The target was a Mycobacterium transposase putative helix-turn-helix domain-containing protein.

Target sequence: MFRLRPTARQHVALAACVDSHRELYNAALQERRDAWAHSKTGINYGDQSAQLSEIRSMRPDQAQWSFSSQQAALRRLNKAFAGFFRRVKAGRTPGYPRFKGKARFDSVQWPKDGDGARWLPDQRRVYLQGIGQVKVHLHRQVQGRVKTIQV

Starting minibinder sequence: DEDYENYSKSQLETLSIMLRRRLKKLEKVFKNKNVDKKKIKKLFKDLYKVIESYKDTPIGKEALKRIKEALKIIDQ

The predicted pose of the binder on its target:
């Protein structure tokens, strides 16, 4: 476990990163809601993940961040819908998954070391694509290989 | 309810890209000689309704134009 110690510039970049991932999450949520509302069509993670390359090619403000962290945001949405559908199948009347404001979307996950995020133990820093090398405060010495970074 | 209130212009642009990709897939199916015209017409109409909310984006405007053209061909 460790805590990030970003500079002021890095803090601004991290906020922009979180906002961009929240934008992607909310756009993907709207896509699923519209498809269901108009035609009862279910859109799944595979459909939405397949769009990511085209979104990045047309939106530089999305392309600057890690690809795998964006996939993780789409998986987070998929989990929310999986939970919703389980409750519907159980005969419940759950609310539809909600759009996320800043208070409800405040973290980004990098699920794969070396894809947009890299742990630099000798320097006590983590590299994040689009942000830079961020100082970390280690609670204890890390053993083994870091697999997932979450901010 | 403020969490639901506004999509930024950039969020709407991202969504319009997603919807354009759905249109491209539908156009591919439409070019197939064995397509069910009644079914494909409904799919174009459904997508039109969704994309209409994003008509102020360049991608949305072009997508609506292409759907209108496809529907004219189907109705011939």
């Amino acid at each position: 476990m460790f805590r990030l110690r970003p500079t002021a510039r890095q803090h601004v970049a991290l906020a922009a990163c979180v906002d961009s991932h929240r934008e992607l999450y909310n756009a993907a949520l709207q896509e699923r809601r519209d498809a269901w509302a108009h035609s009862k069509t279910g859109i799944n993670y595979g459909d939405q993940s397949a769009q990511l390359s085209e979104i990045r090619s047309m939106r530089p403000d999305q392309a600057q961040w890690s690809f795998s962290s964006q996939q993780a945001a789409l998986r987070r949405l998929n989990k929310a819908f999986a939970g919703f559908f389980r409750r519907v199948k159980a005969g419940r009347t759950p609310g539809y998954p909600r759009f996320k404001g800043k208070a409800r979307f405040d973290s980004v996950q990098w699920p794969k070391d070396g894809d947009g995020a890299r742990w630099l133990p000798d320097q006590r820093r983590v590299y994040l694509q689009g942000i830079g090398q961020v100082k970390v405060h280690l609670h204890r010495q890390v053993q083994g290989r870091v697999k997932t970074i979450q901010v | 309810d403020e969490d639901y209130e506004n999509y930024s212009k950039s969020q709407l642009e991202t969504l319009s890209i997603m919807l354009r990709r759905r249109l491209k897939k539908l156009e591919k199916v439409f070019k197939n000689k064995n397509v069910d015209k009644k079914k494909i017409k409904k799919l174009f109409k459904d997508l039109y309704k969704v994309i209409e909310s994003y008509k102020d984006t360049p991608i949305g405007k072009e997508a609506l134009k292409r759907i209108k053209e496809a529907l004219k061909i189907i109705d011939q």

All structures and binding changes described here were predicted computationally, not measured.

The first mutant changed the binder by K49R, at a second-helix lysine that only grazed target H38. No net effect on binding was predicted, and the edit was dropped. The arginine formed a hydrogen bond to the backbone of H38, which apparently added little.

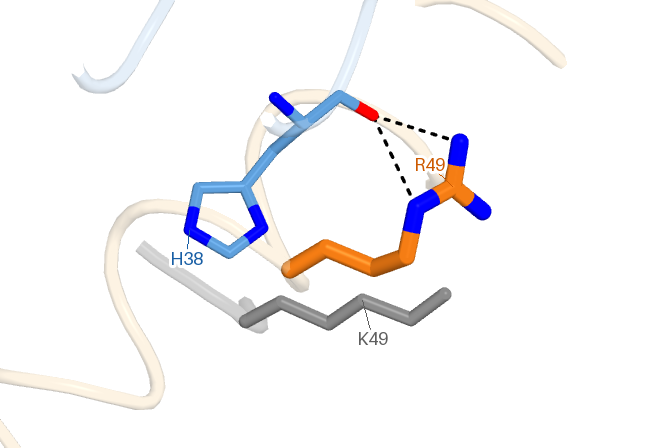
Binder edit K49R beside target H38, with the old side chain in gray, the new one in orange and the target in blue. Throughout, dashed lines are the polar contacts of just the one model drawn; the text counts only contacts that most of the models share.

Y7F and D46E came together. Y7, in the binder's N-terminal loop, had hydrogen-bonded to target Q30 and rested against Q30 and F99, while D46, in the second helix, touched target S39. With both edits, predicted affinity stayed about where it was, and neither was kept. Both new residues preserved the packing, but phenylalanine lacked the hydroxyl for the Q30 bond, suggesting that this bond was dispensable.

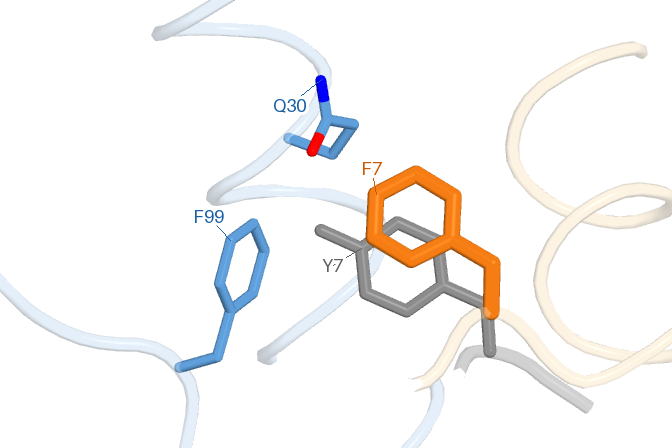
Y7F with target Q30 and F99.

L15V shortened a first-helix side chain that lay against target A27, Q30 and E31. Modelled binding went up, and this mutant became the parent sequence. Valine retained A27 and Q30, while binder Q11 gained a hydrogen bond to target Q30 and binder M18 a backbone hydrogen bond to target Q51. The smaller residue may have let the helix settle more closely.

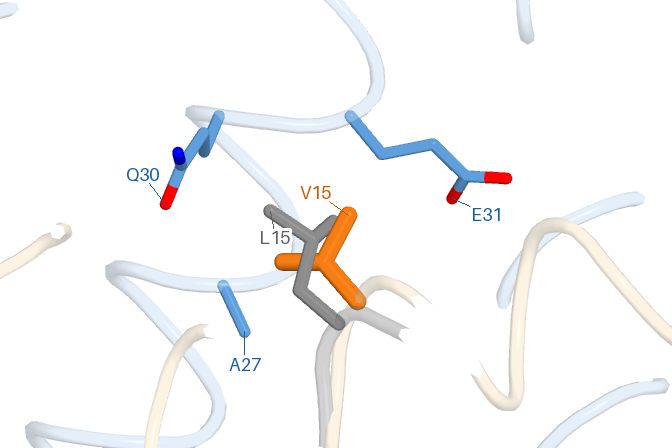
L15V with target A27, Q30 and E31.

The next mutant combined E5L, at a loop residue salt-bridged to target R22, with E13D, at a first-helix residue that brushed target R59. The prediction was a probable wash, so the parent sequence stood. Leucine found no stable partner and aspartate still only brushed R59, implying that the lost bridge had contributed little.

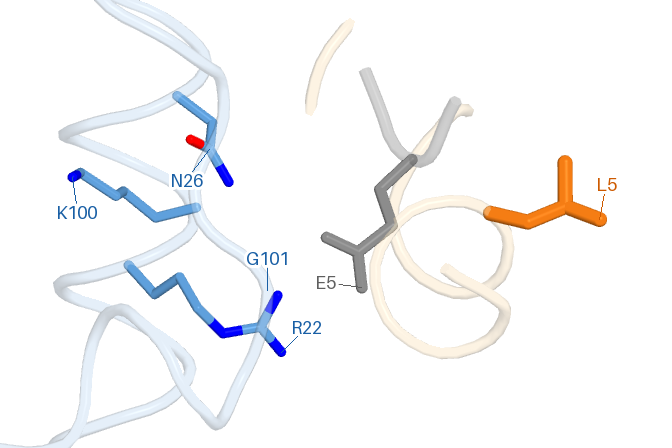
E5L with target R22, N26, K100 and G101.

E5K reversed the charge of the same glutamate that paired with target R22. No net change in computed binding followed, and the edit was set aside. Lysine made no lasting contact, although binder E2 now paired with target R98, and binder D3 with target R33 and the F99 backbone. The loop seemed able to trade partners without much consequence.

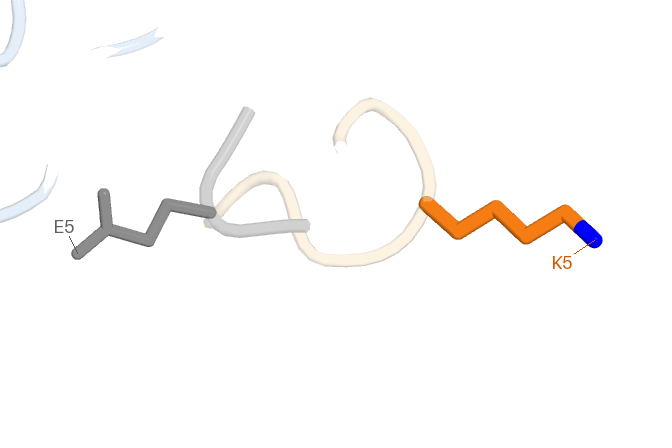
E5K, with the old binder overlaid on the new pose and no target residue near enough to draw.

Q11E altered a first-helix glutamine that sat against target N26 and A27 and hydrogen-bonded to Q30. With this edit, predicted affinity fell sharply, and glutamine was retained. The glutamate lay against target E23 instead, and binder M18 lost its bond to target Q51, though binder Y7 bonded to Q30. Placing a negative charge beside E23 while removing a hydrogen-bond donor probably unsettled the helix.

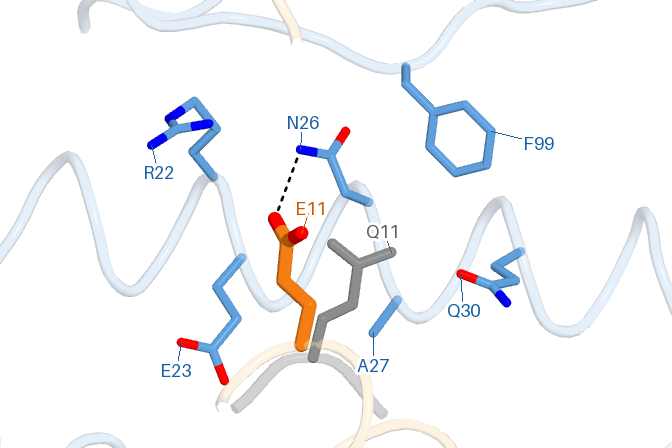
Q11E with target residues including E23, N26, A27 and Q30.

M18Y replaced the first-helix methionine nestled among target A27, A28, E31, Q51 and I55. Modelled binding was far down against the parent sequence, and the edit was discarded. The binder could not be placed reliably, leaving the new contacts unknown. A rigid ring may have been too bulky for this pocket.

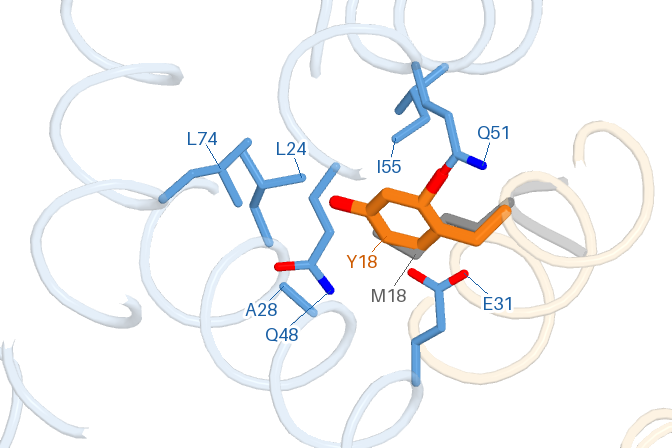
M18Y with target residues including A28, E31, Q51 and I55.

M18L put an aliphatic residue in the same pocket, where methionine also made the backbone hydrogen bond to target Q51. A large impairment was predicted, so methionine stayed. Again no trustworthy pose emerged. Since leucine is similar in size and also hydrophobic, the pocket likely depended on methionine's flexible, unbranched shape.

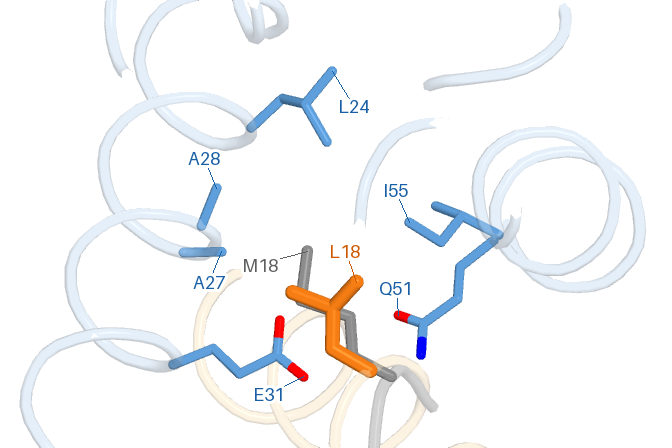
M18L with target L24, A27, A28, E31, Q51 and I55.

The binder was next changed by Q11R, at the glutamine contacting target N26, A27 and Q30. Expected binding was essentially unchanged, as was the parent sequence. Arginine preserved those contacts, including the Q30 hydrogen bond, and reached target F99. Elsewhere, binder E5 engaged target R33 and F99, while binder T14 lost its bond to target E23. Unlike glutamate, arginine can donate hydrogen bonds, which may explain why it was tolerated.

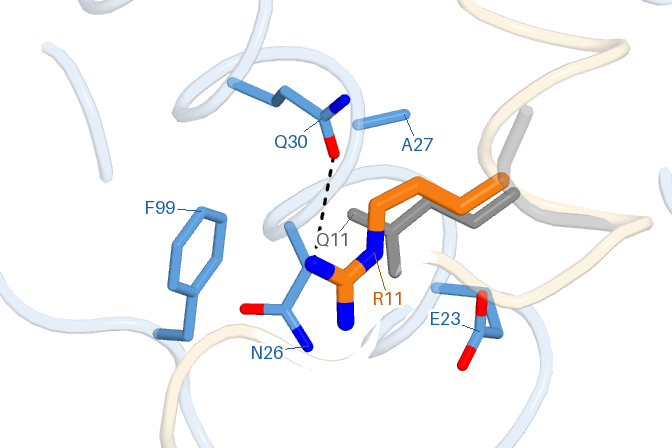
Q11R with target E23, N26, A27, Q30 and F99.

E13Q neutralized the glutamate that skimmed target R59. Computed affinity held roughly steady, and the edit was not adopted. Glutamine touched R59 just as lightly, so charge here seemed unimportant.

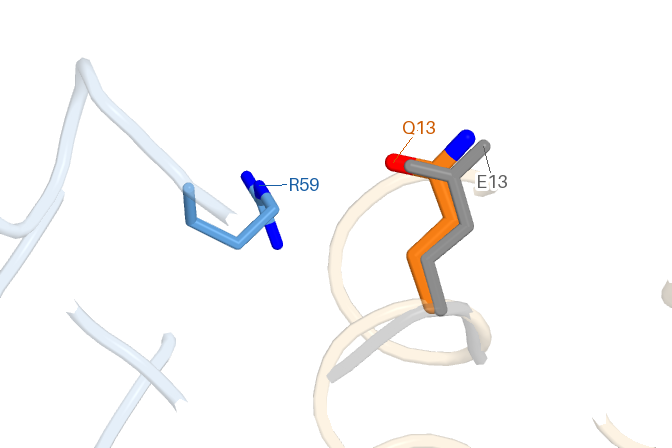
E13Q with target R59.

Y4D removed a loop aromatic that leaned on target F99. Predicted binding was flat against the parent sequence, which was retained. Aspartate had no consistent target contact, while binder E13 settled against target R59. Either the ring contributed little or this shift offset its loss.

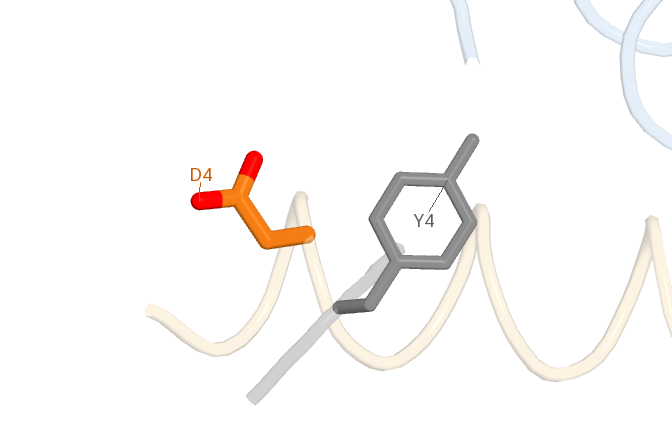
Y4D, with the old binder overlaid on the new pose and no target residue within drawing range.

E13R placed a positive charge where glutamate had lightly touched target R59. This was a probable wash in the prediction and was not carried forward. Arginine hydrogen-bonded to the backbone of target M58 and lay along R59, where repulsion between like charges may have cancelled the benefit.

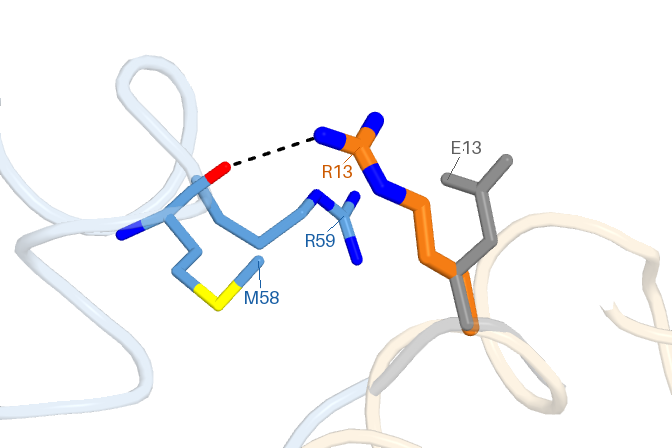
E13R with target M58 and R59.

Y4L and Y54W changed the loop tyrosine resting on target F99 and a second-helix tyrosine hydrogen-bonded to target Q30 and D34. What followed for modelled binding was impairment, and both were dropped. Leucine lost F99, and tryptophan scarcely reached Q30 and D34. Binder M18 also lost its bond to target Q51, although binder E13 gained a salt bridge to target R59. Given the tolerance of Y4D, losing the Y54 hydroxyl was the likelier cause, but neither edit was tested alone.

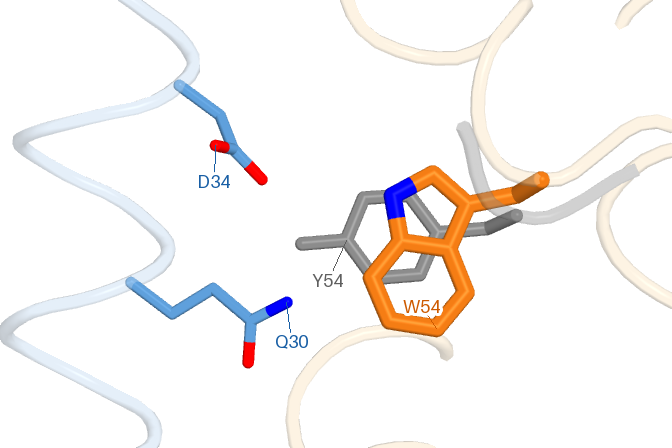
Y54W with target Q30 and D34.

Y4W, again at the contact with target F99, was paired with K24E, at a first-helix lysine salt-bridged to target E54. Predicted affinity fell, and the parent sequence stood. Tryptophan found no stable contact, and the new glutamate sat near the negative charge of E54. That repulsion was a plausible cause, though it could not be separated from the loop edit.

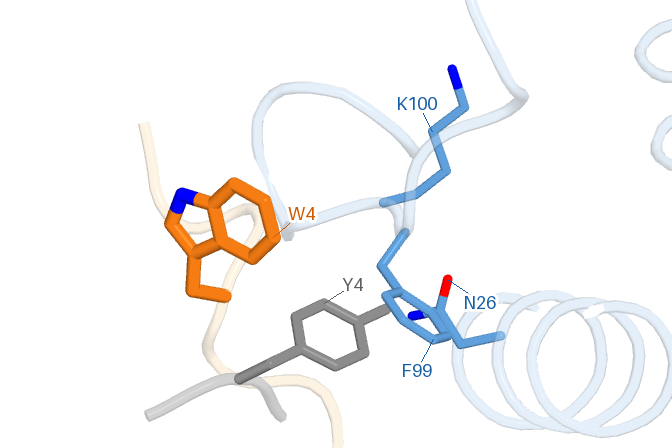
Y4W with target N26, F99 and K100.

R21H replaced a first-helix arginine lying against target A50 and Q51. Computed binding was far up, and this mutant became the parent sequence. Histidine kept that packing and hydrogen-bonded to the A50 backbone, while binder V15 gained contact with target E31. The compact ring probably presented a polar group at a better distance than the long arginine had.

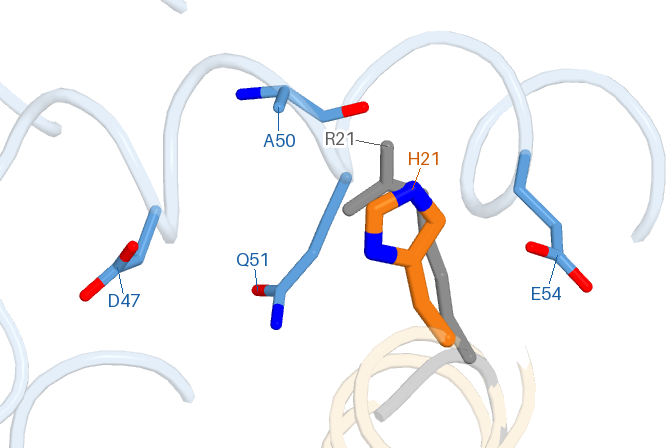
R21H with target D47, A50, Q51 and E54.

Y7E and V50I came next. By then binder Y7 had no persistent target contact, while V50, in the second helix, touched target D34 and A35. The prediction was an improvement, and both edits entered the parent sequence. Glutamate only grazed target Q30, whereas isoleucine kept valine's contacts and added target S39. Binder D3 also gained hydrogen bonds to the backbone of target G101 and K102. Fuller packing, a repositioned loop or both could have been responsible.

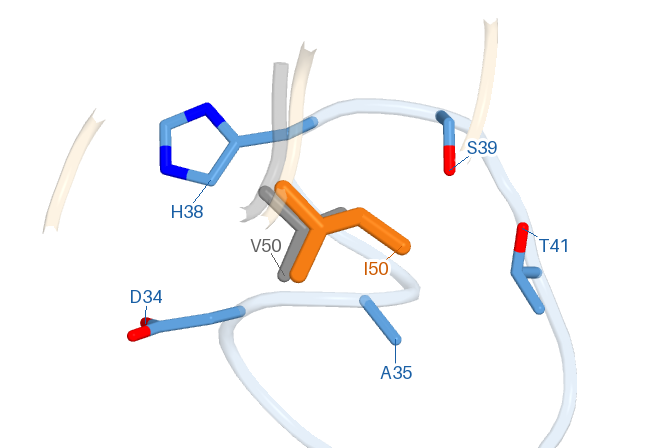
V50I with target D34, A35, H38, S39 and T41.

M18F and Y54R altered the methionine enclosed by target A27, A28, E31, Q51 and I55, and the tyrosine bonded to target Q30 and D34. A severe impairment of predicted binding followed, and neither was kept. Phenylalanine occupied the pocket and reached target Q48, but the backbone bond to Q51 disappeared. Arginine formed a salt bridge with D34 but no bond to Q30. Binder D1 lost its bridge to target R104, binder Q11 its bond to Q30, and binder V15 its contact with E31. The earlier methionine replacements pointed toward M18F, though Y54R may have contributed.

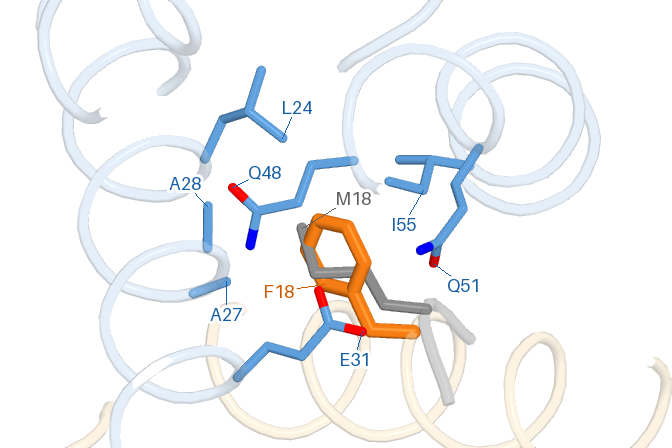
M18F with target residues including A27, A28, E31, Q48, Q51 and I55.

S53E lengthened a second-helix residue hydrogen-bonded to target H38. With this edit, expected affinity stayed about level, and serine was retained. Glutamate kept a hydrogen bond and added packing against H38, apparently too peripheral a gain to matter.

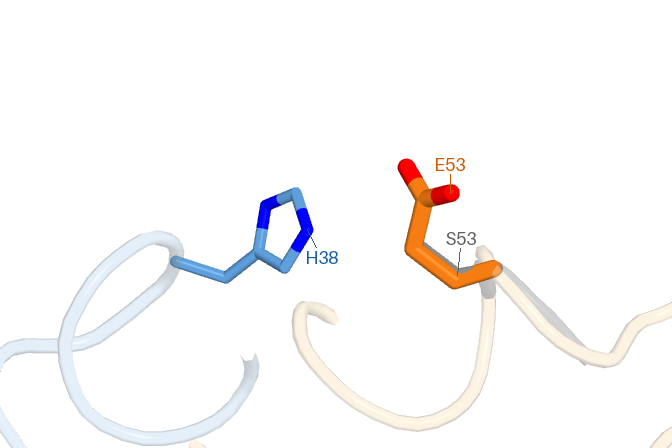
S53E with target H38.

The best design carried Y7E, L15V, R21H and V50I. It was predicted to bind far better than the starting design, with a confidently modelled interface.

Final sequence: DEDYENESKSQLETVSIMLRHRLKKLEKVFKNKNVDKKKIKKLFKDLYKIIESYKDTPIGKEALKRIKEALKIIDQ

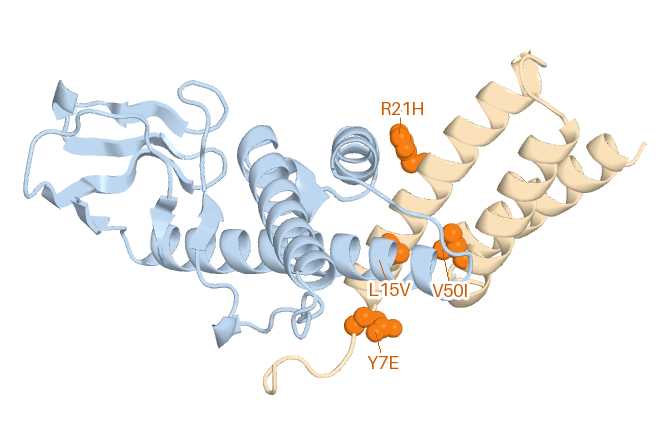
The final complex, with the target in pale blue, the binder in pale orange and the side chains that differ from the start as orange spheres.

Overall, the predictions favored an interface carried by the binder's first helix, with methionine at position 18 among target A27, A28, E31, Q51 and I55. Around it, they favored a small hydrophobic valine at 15, a histidine at 21 reaching the target A50 backbone, and a hydrogen-bond donor, glutamine or arginine, at 11 facing target Q30. Binder S10 and T14 bonded to target E23 and R59, binder I17 lay against target I55 and M58, and binder R20 and K24 paired with target E54. Of these supporting positions, only 24 was ever varied.

On the second helix, the favored design had isoleucine at 50 and tyrosine at 54, both facing target D34, although the evidence came from paired edits. Binder positions 5 and 13 were permissive, and extra contact with target H38 brought no predicted gain. The predictions argued most strongly against branched or aromatic replacements for binder M18 and an acidic residue at 11, and more tentatively against an acidic residue at 24 or the loss of binder Y54.